# Mutating a minibinder against a Bacillales DUF4440 protein

The target was a DUF4440 domain-containing protein from Bacillales.

Target sequence: MSSVVDTKLKEQILMLEKQLMHYRKDDFEKILADHYVEFGSSGMKYDKTMQLSALDDETGLHKIPYNITDFTIKQLAPNIVHSTYCTTTMASGKKSLRSSIWLLHETQWKMYFHQGTPTM

Starting binder: SESEFEIVDSIKDVEELVELFYKAMDEKNVKLANKIIHVIVKINEEKGDDEEIQRIINFLSEELFDFLH

In silico complex, binder last:
Amino acid sequence: MSSVVDTKLKEQILMLEKQLMHYRKDDFEKILADHYVEFGSSGMKYDKTMQLSALDDETGLHKIPYNITDFTIKQLAPNIVHSTYCTTTMASGKKSLRSSIWLLHETQWKMYFHQGTPTM
Amino acid sequence: SESEFEIVDSIKDVEELVELFYKAMDEKNVKLANKIIHVIVKINEEKGDDEEIQRIINFLSEELFDFLH
């Protein structure tokens, strides 16, 4: 895998991760895989249906100031990407380690799994 | 519920809205929790973007984000 291709894929996956963080229903419908499962940093388990039912309007959540650090991808197979990173929410300073599995469906990457783990 | 959505639109006391936010969170009513945040945002815009209310908005928004994500 050339470093240029990996850089473009890394930027694409990062953009999709950030897009999902706005919690807009349309984004979830398009970007989440049908059998998506999430283990949230709060300890809650969600699936795609549960997340879509929580999103009743097109505006999504009110945006929050946060940082993403240590964003890294590894392509485990031509159609599988594993992303890992840390989020820090700026108002509370809460940090979480995060891991996502992405599957390539036709020409679009879809998030198959996400886990957040609170950290110091 | 639709009636809870309508009731919170009429509330102008930010402290009361914060209490209702945490009640909605305890009930796992994400839609109402998010609505309440947007009501507080509208109040703060009408008040000229008060810094203390903005800190409340940011804190509640992070609570909801952490719950969902």

All structures and binding changes described here were predicted by computer rather than measured.

## 1. Leu68 to His

In the starting binder, the first reference, Leu68 of helix 4 lay against target Tyr23 and Leu61. Histidine was expected to reduce affinity. It hydrogen-bonded to target Gln51 and touched Tyr23 and Tyr46 but left Leu61, suggesting that this spot prefers a nonpolar side chain.

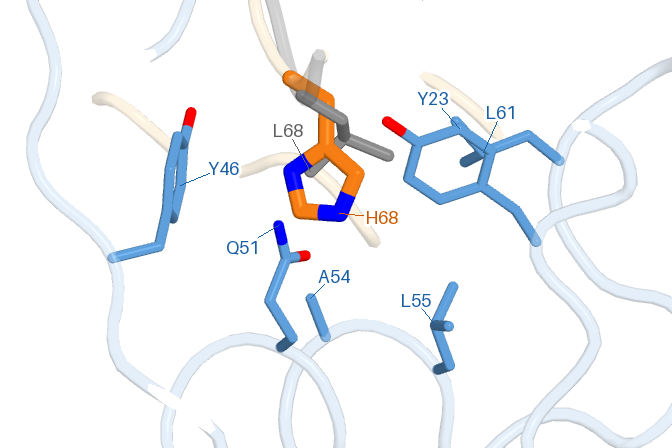
Leu68 to His, with the old side chain gray, the new one orange, and target residues including Tyr23, Gln51 and Leu61 blue. Throughout, dashed lines are the polar contacts of just the one model drawn; only those that persist from model to model count as bonds in the text.

## 2. Asn34 to Arg

Asn34, in helix 3, hydrogen-bonded to the backbone of target Gly60 and touched Leu61. Predicted affinity was lower with arginine. It reached target Leu55 and Asp56, but the Gly60 bond disappeared, as did binder Lys31's salt bridge to Asp56. A short amide probably fits this loop better.

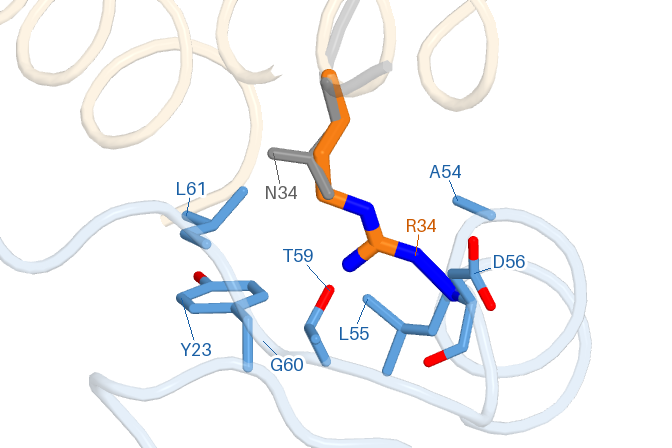
Asn34 to Arg beside target Leu55, Asp56, Gly60 and Leu61.

## 3. Glu62 to Arg and Phe65 to Trp

In helix 4, Glu62 hydrogen-bonded along target Thr89 to Ser92, while Phe65 nestled against target Met21, Tyr23 and Ile64. The pair gave a large predicted loss. No reliable complex emerged; charge reversal, extra bulk or both could be responsible.

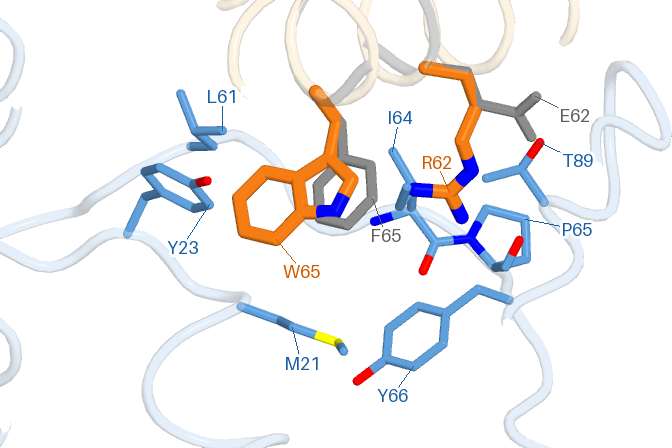
Glu62 to Arg and Phe65 to Trp, laid onto the reference pose near target Met21, Ile64 and Thr89.

## 4. Lys31 to Thr and Phe67 to Gly

Lys31, in helix 3, paired with target Asp56. Phe67, in helix 4, touched target Met44 and bonded through its backbone to Ser42 and Tyr46. These mutations were computed to be strongly unfavorable, leaving the binder's placement uncertain. Glycine may loosen the helix, and threonine cannot form a salt bridge, but the effects were not separated.

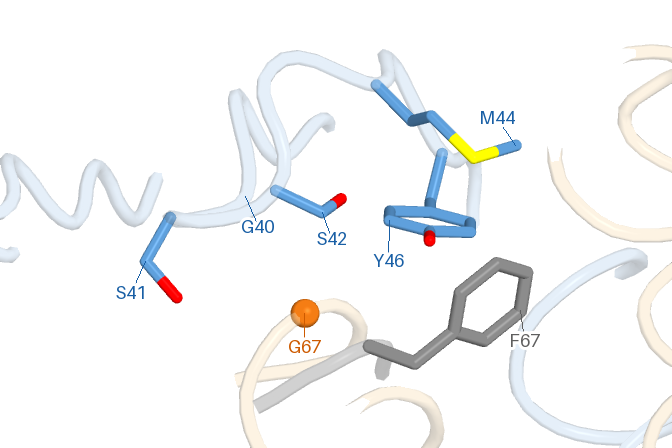
Phe67 to Gly near target Ser42, Met44 and Tyr46.

## 5. Glu62 to Trp and Asp66 to His

Glu62 held the target loop from Met90 to Ser92, and Asp66, a turn along, hydrogen-bonded to target Ser41. Predicted affinity was far lower, with no dependable binding geometry. Tryptophan cannot mimic a carboxylate's hydrogen bonds, although the histidine may also have mattered.

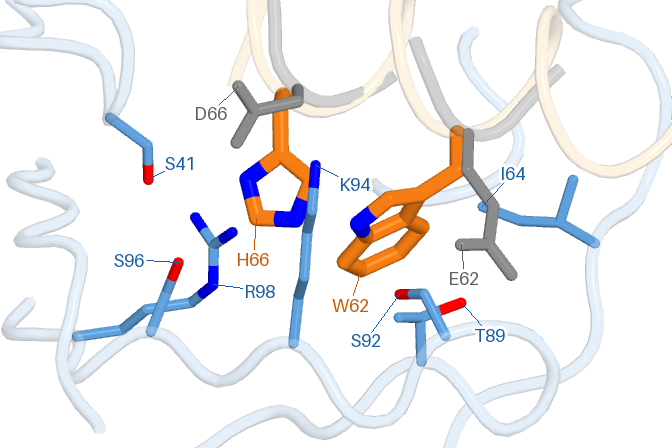
Glu62 to Trp and Asp66 to His near target Ser41, Thr89 and Ser92.

## 6. Phe67 to Tyr

This mutation added a hydroxyl to the ring that touched target Met44. It was predicted to be beneficial, and the variant became the reference. Tyr67 only grazed target Ser42 and Tyr46, so its own contacts did not explain the gain. Elsewhere, binder Lys31 and Asn34 met target Leu55 and binder Asn58 met target Pro65, while Lys31 lost its salt bridge.

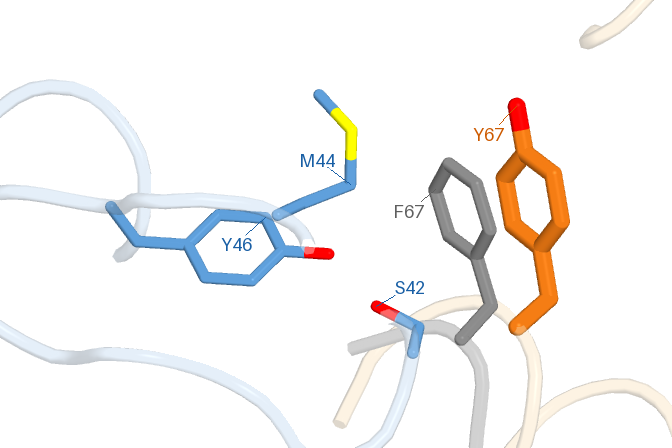
Phe67 to Tyr beside target Ser42, Met44 and Tyr46.

## 7. Leu64 to Met

Leu64, in helix 4, rested on target Leu61. Methionine brought a predicted loss. It kept that contact, but binder His38 lost a hydrogen bond to the backbone of target Gly60. The less flexible leucine may support this loop better.

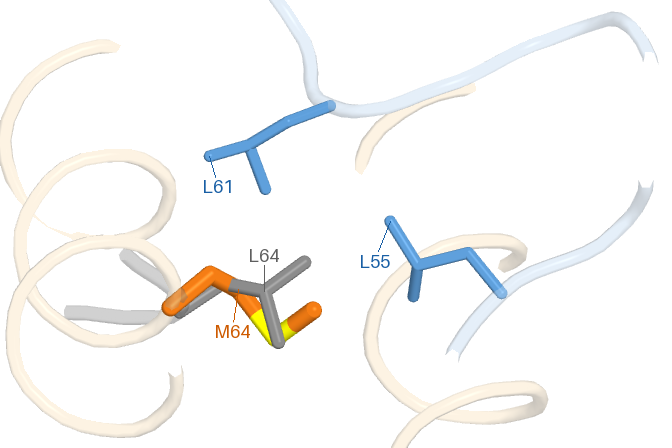
Leu64 to Met beside target Leu55 and Leu61.

## 8. Lys31 to Trp

Here Lys31 lay along target Ala54 and Leu55. Tryptophan was computed to be unfavorable. It touched target Leu55 and Asp56, while binder Asn58 and Phe59 lost their contacts, hinting that the bulky ring shifted the binder.

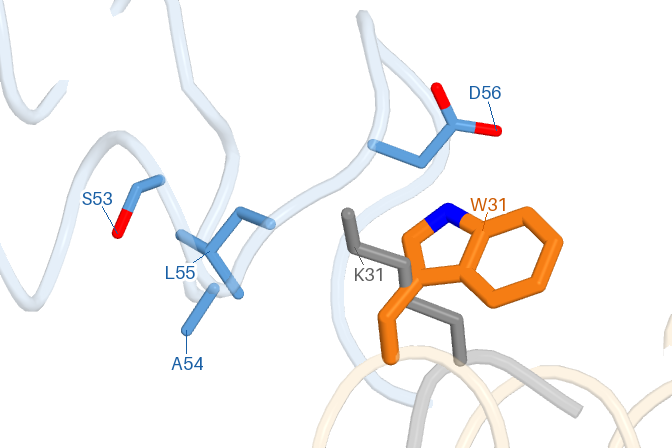
Lys31 to Trp beside target Ser53 through Asp56.

## 9. Phe59 to Leu and Asp66 to Val

Phe59, in helix 4, touched target Ala91, and Asp66 now formed a salt bridge with target Lys94. Together the mutations were expected to enhance affinity, and both joined Tyr67 in the reference. Leu59 contacted target Ala91 and Ser92; Val66 leaned on target Lys94 and bonded through its backbone to Ser41. Compact nonpolar contacts may have outweighed the lost salt bridge, but neither mutation was tested alone.

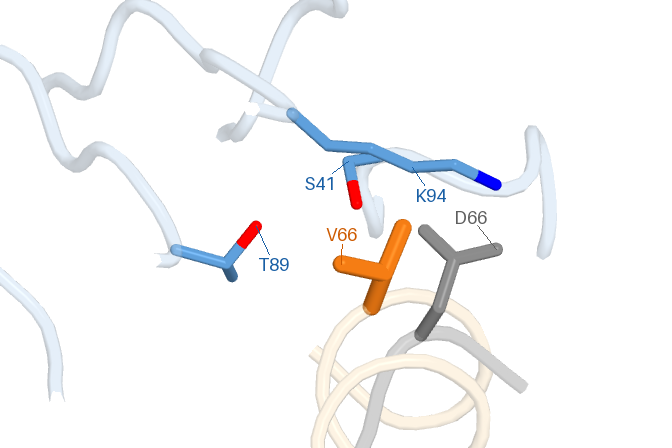
Asp66 to Val near target Ser41, Thr89 and Lys94.

## 10. Asn58 to Tyr and Glu63 to Lys

In helix 4, Asn58 touched target Pro65 and Glu63 paired with target Lys94. The combination was predicted to be deleterious. Tyr58 stayed on the proline, whereas Lys63 found no lasting partner, possibly repelled by the target lysine.

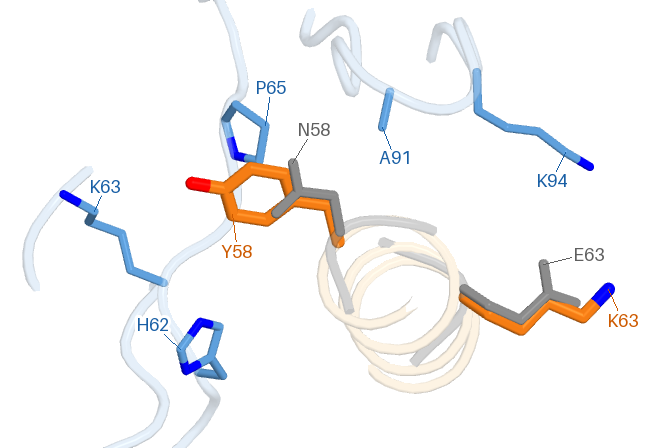
Asn58 to Tyr and Glu63 to Lys near target Pro65 and Lys94.

## 11. Val66 to Thr and His69 to Asp

Val66 contacted target Ser41 and Lys94, while the terminal His69 both touched and hydrogen-bonded to target Tyr23, Arg98 and His114. A large predicted loss followed. Thr66 made no consistent contact. Asp69 formed a salt bridge with target Arg98 but sat near Glu38, so repulsion and the missing ring may have contributed.

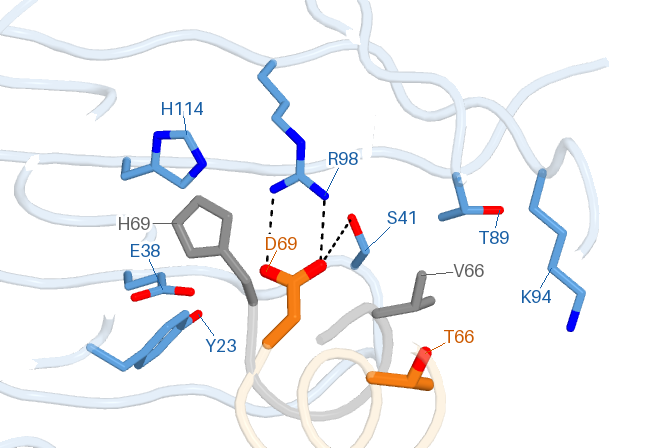
Val66 to Thr and His69 to Asp near target Glu38, Lys94 and Arg98.

## 12. Phe65 to His and His69 to Ser

Phe65 sat among target Met21, Leu61 and Ile64, and His69 among target Tyr23, Arg98 and His114. Predicted affinity fell sharply. His65 traded target Met21 for Tyr66, while Ser69 bonded to target Ser41 and Arg98 but missed Tyr23 and His114. Both mutations plausibly weakened the packing.

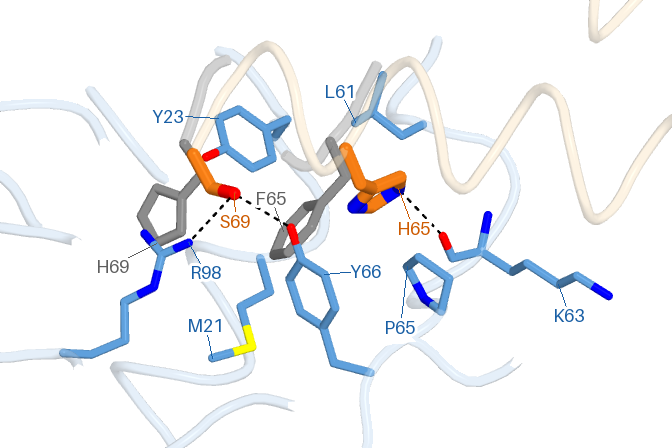
Phe65 to His and His69 to Ser near target Met21, Tyr23 and Arg98.

## 13. Glu62 to Met and Glu63 to Lys

Glu62 bonded to the backbone of target Met90 through Ser92, and Glu63 paired with target Lys94. Replacing both was computed to be highly unfavorable, and the binder could not be placed reliably. Lys63 had accompanied a milder loss in trial 10, which pointed toward Glu62 without isolating it.

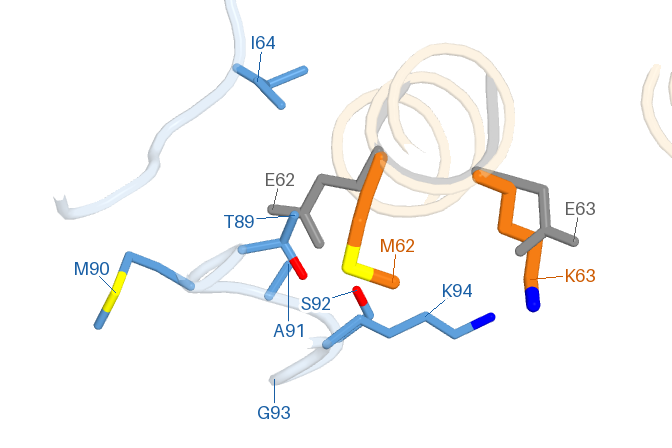
Glu62 to Met and Glu63 to Lys, laid onto the reference pose near target Thr89 through Lys94.

## 14. Asn58 to Phe

Asn58 lay against target Pro65. Phenylalanine was predicted to be roughly neutral and was not kept. It touched the same proline, and contacts gained and lost elsewhere may have balanced out.

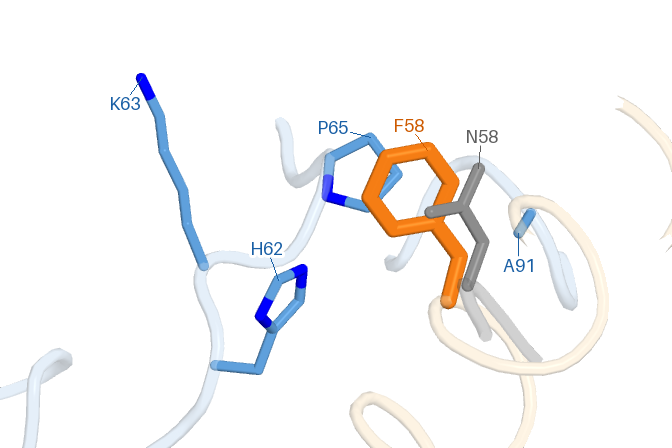
Asn58 to Phe near target His62 and Pro65.

## 15. Asn58 to Leu and Phe65 to Asp

Asn58 bordered target Pro65, and Phe65 covered target Met21, Leu61 and Ile64. This pair was expected to reduce affinity greatly, and its modelled complex was unreliable. With position 58 having tolerated phenylalanine, a charge in the nonpolar patch seemed the likelier cause.

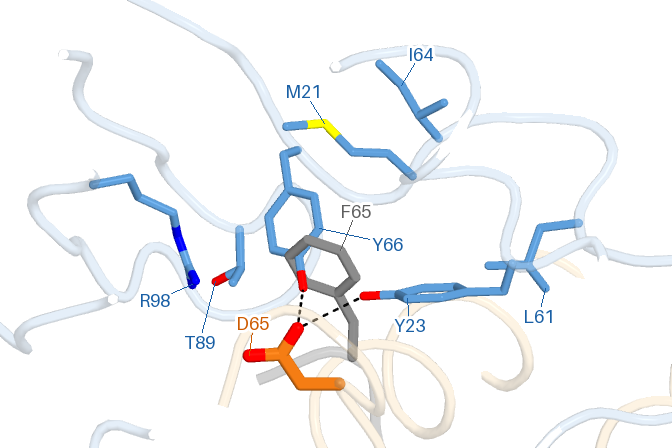
Phe65 to Asp near target Met21, Leu61 and Ile64.

## 16. Lys31 to Asn and Tyr67 to Gln

In this reference, Lys31 ran along target Ser53 to Asp56, salt bridge included, and Tyr67's backbone bonded to target Ser42. The result was a predicted loss. Asn31 hydrogen-bonded to target Asp56, and Gln67 only brushed target Ser42 and Tyr46. Losing either the charge or the ring could have mattered.

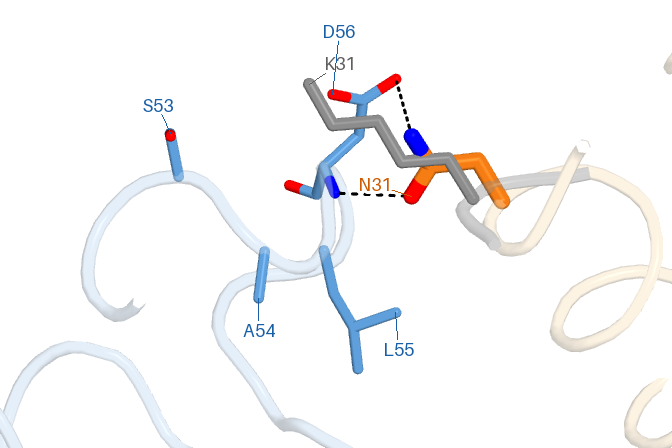
Lys31 to Asn beside target Ser53 through Asp56.

## 17. Tyr67 to Phe and His69 to Tyr

Tyr67 held target Ser42 through its backbone, and His69 engaged target Tyr23, Arg98 and His114. Predicted affinity was higher, and both mutations were kept. Phe67 retained the backbone bond. Tyr69 kept the histidine's neighbors and also reached target Met21 and Glu38. Fuller packing was the likely reason, since Phe67 had trailed tyrosine in trial 6, though Tyr69 was never tested alone.

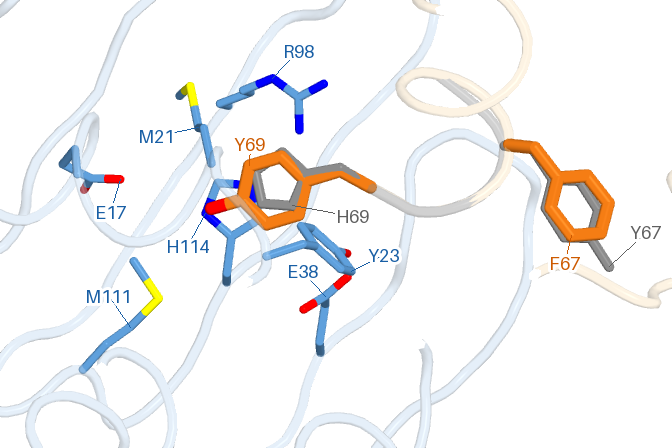
Tyr67 to Phe and His69 to Tyr, with target Met21, Tyr23, Glu38, Arg98 and His114.

## What the predictions favor

The best design came from trial 17. It differed from the start by Phe59 to Leu, Asp66 to Val and His69 to Tyr, and had far higher predicted affinity and a confidently modelled interface.

Final binder: SESEFEIVDSIKDVEELVELFYKAMDEKNVKLANKIIHVIVKINEEKGDDEEIQRIINLLSEELFVFLY

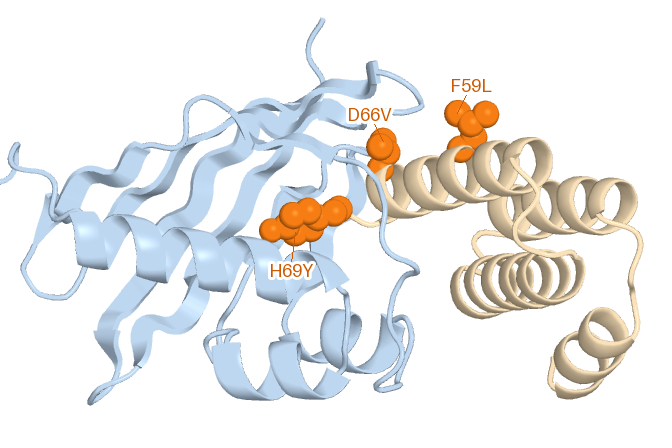
The final complex, with the target pale blue, the binder pale orange, and side chains that differ from the start as orange spheres.

The predictions favor an interface carried by the binder's helix 4 and C-terminus: glutamate at 62 for the target loop around Ala91, phenylalanine at 65 and leucines at 64 and 68 around target Leu61, and a hydrogen-bonding ring at 69 beside target Arg98 and His114. On helix 3, they favor keeping Lys31 and Asn34. Binder Leu59 and Val66 were favored as a pair, position 67 accommodated tyrosine or phenylalanine, and 58 tolerated phenylalanine.

They disfavor tryptophan at binder position 31, arginine at 34, methionine at 64 and histidine at 68. On the less direct evidence of paired mutations, they also argue against replacing Glu62, placing lysine at 63, making 65 polar, or removing the ring at 67 or 69.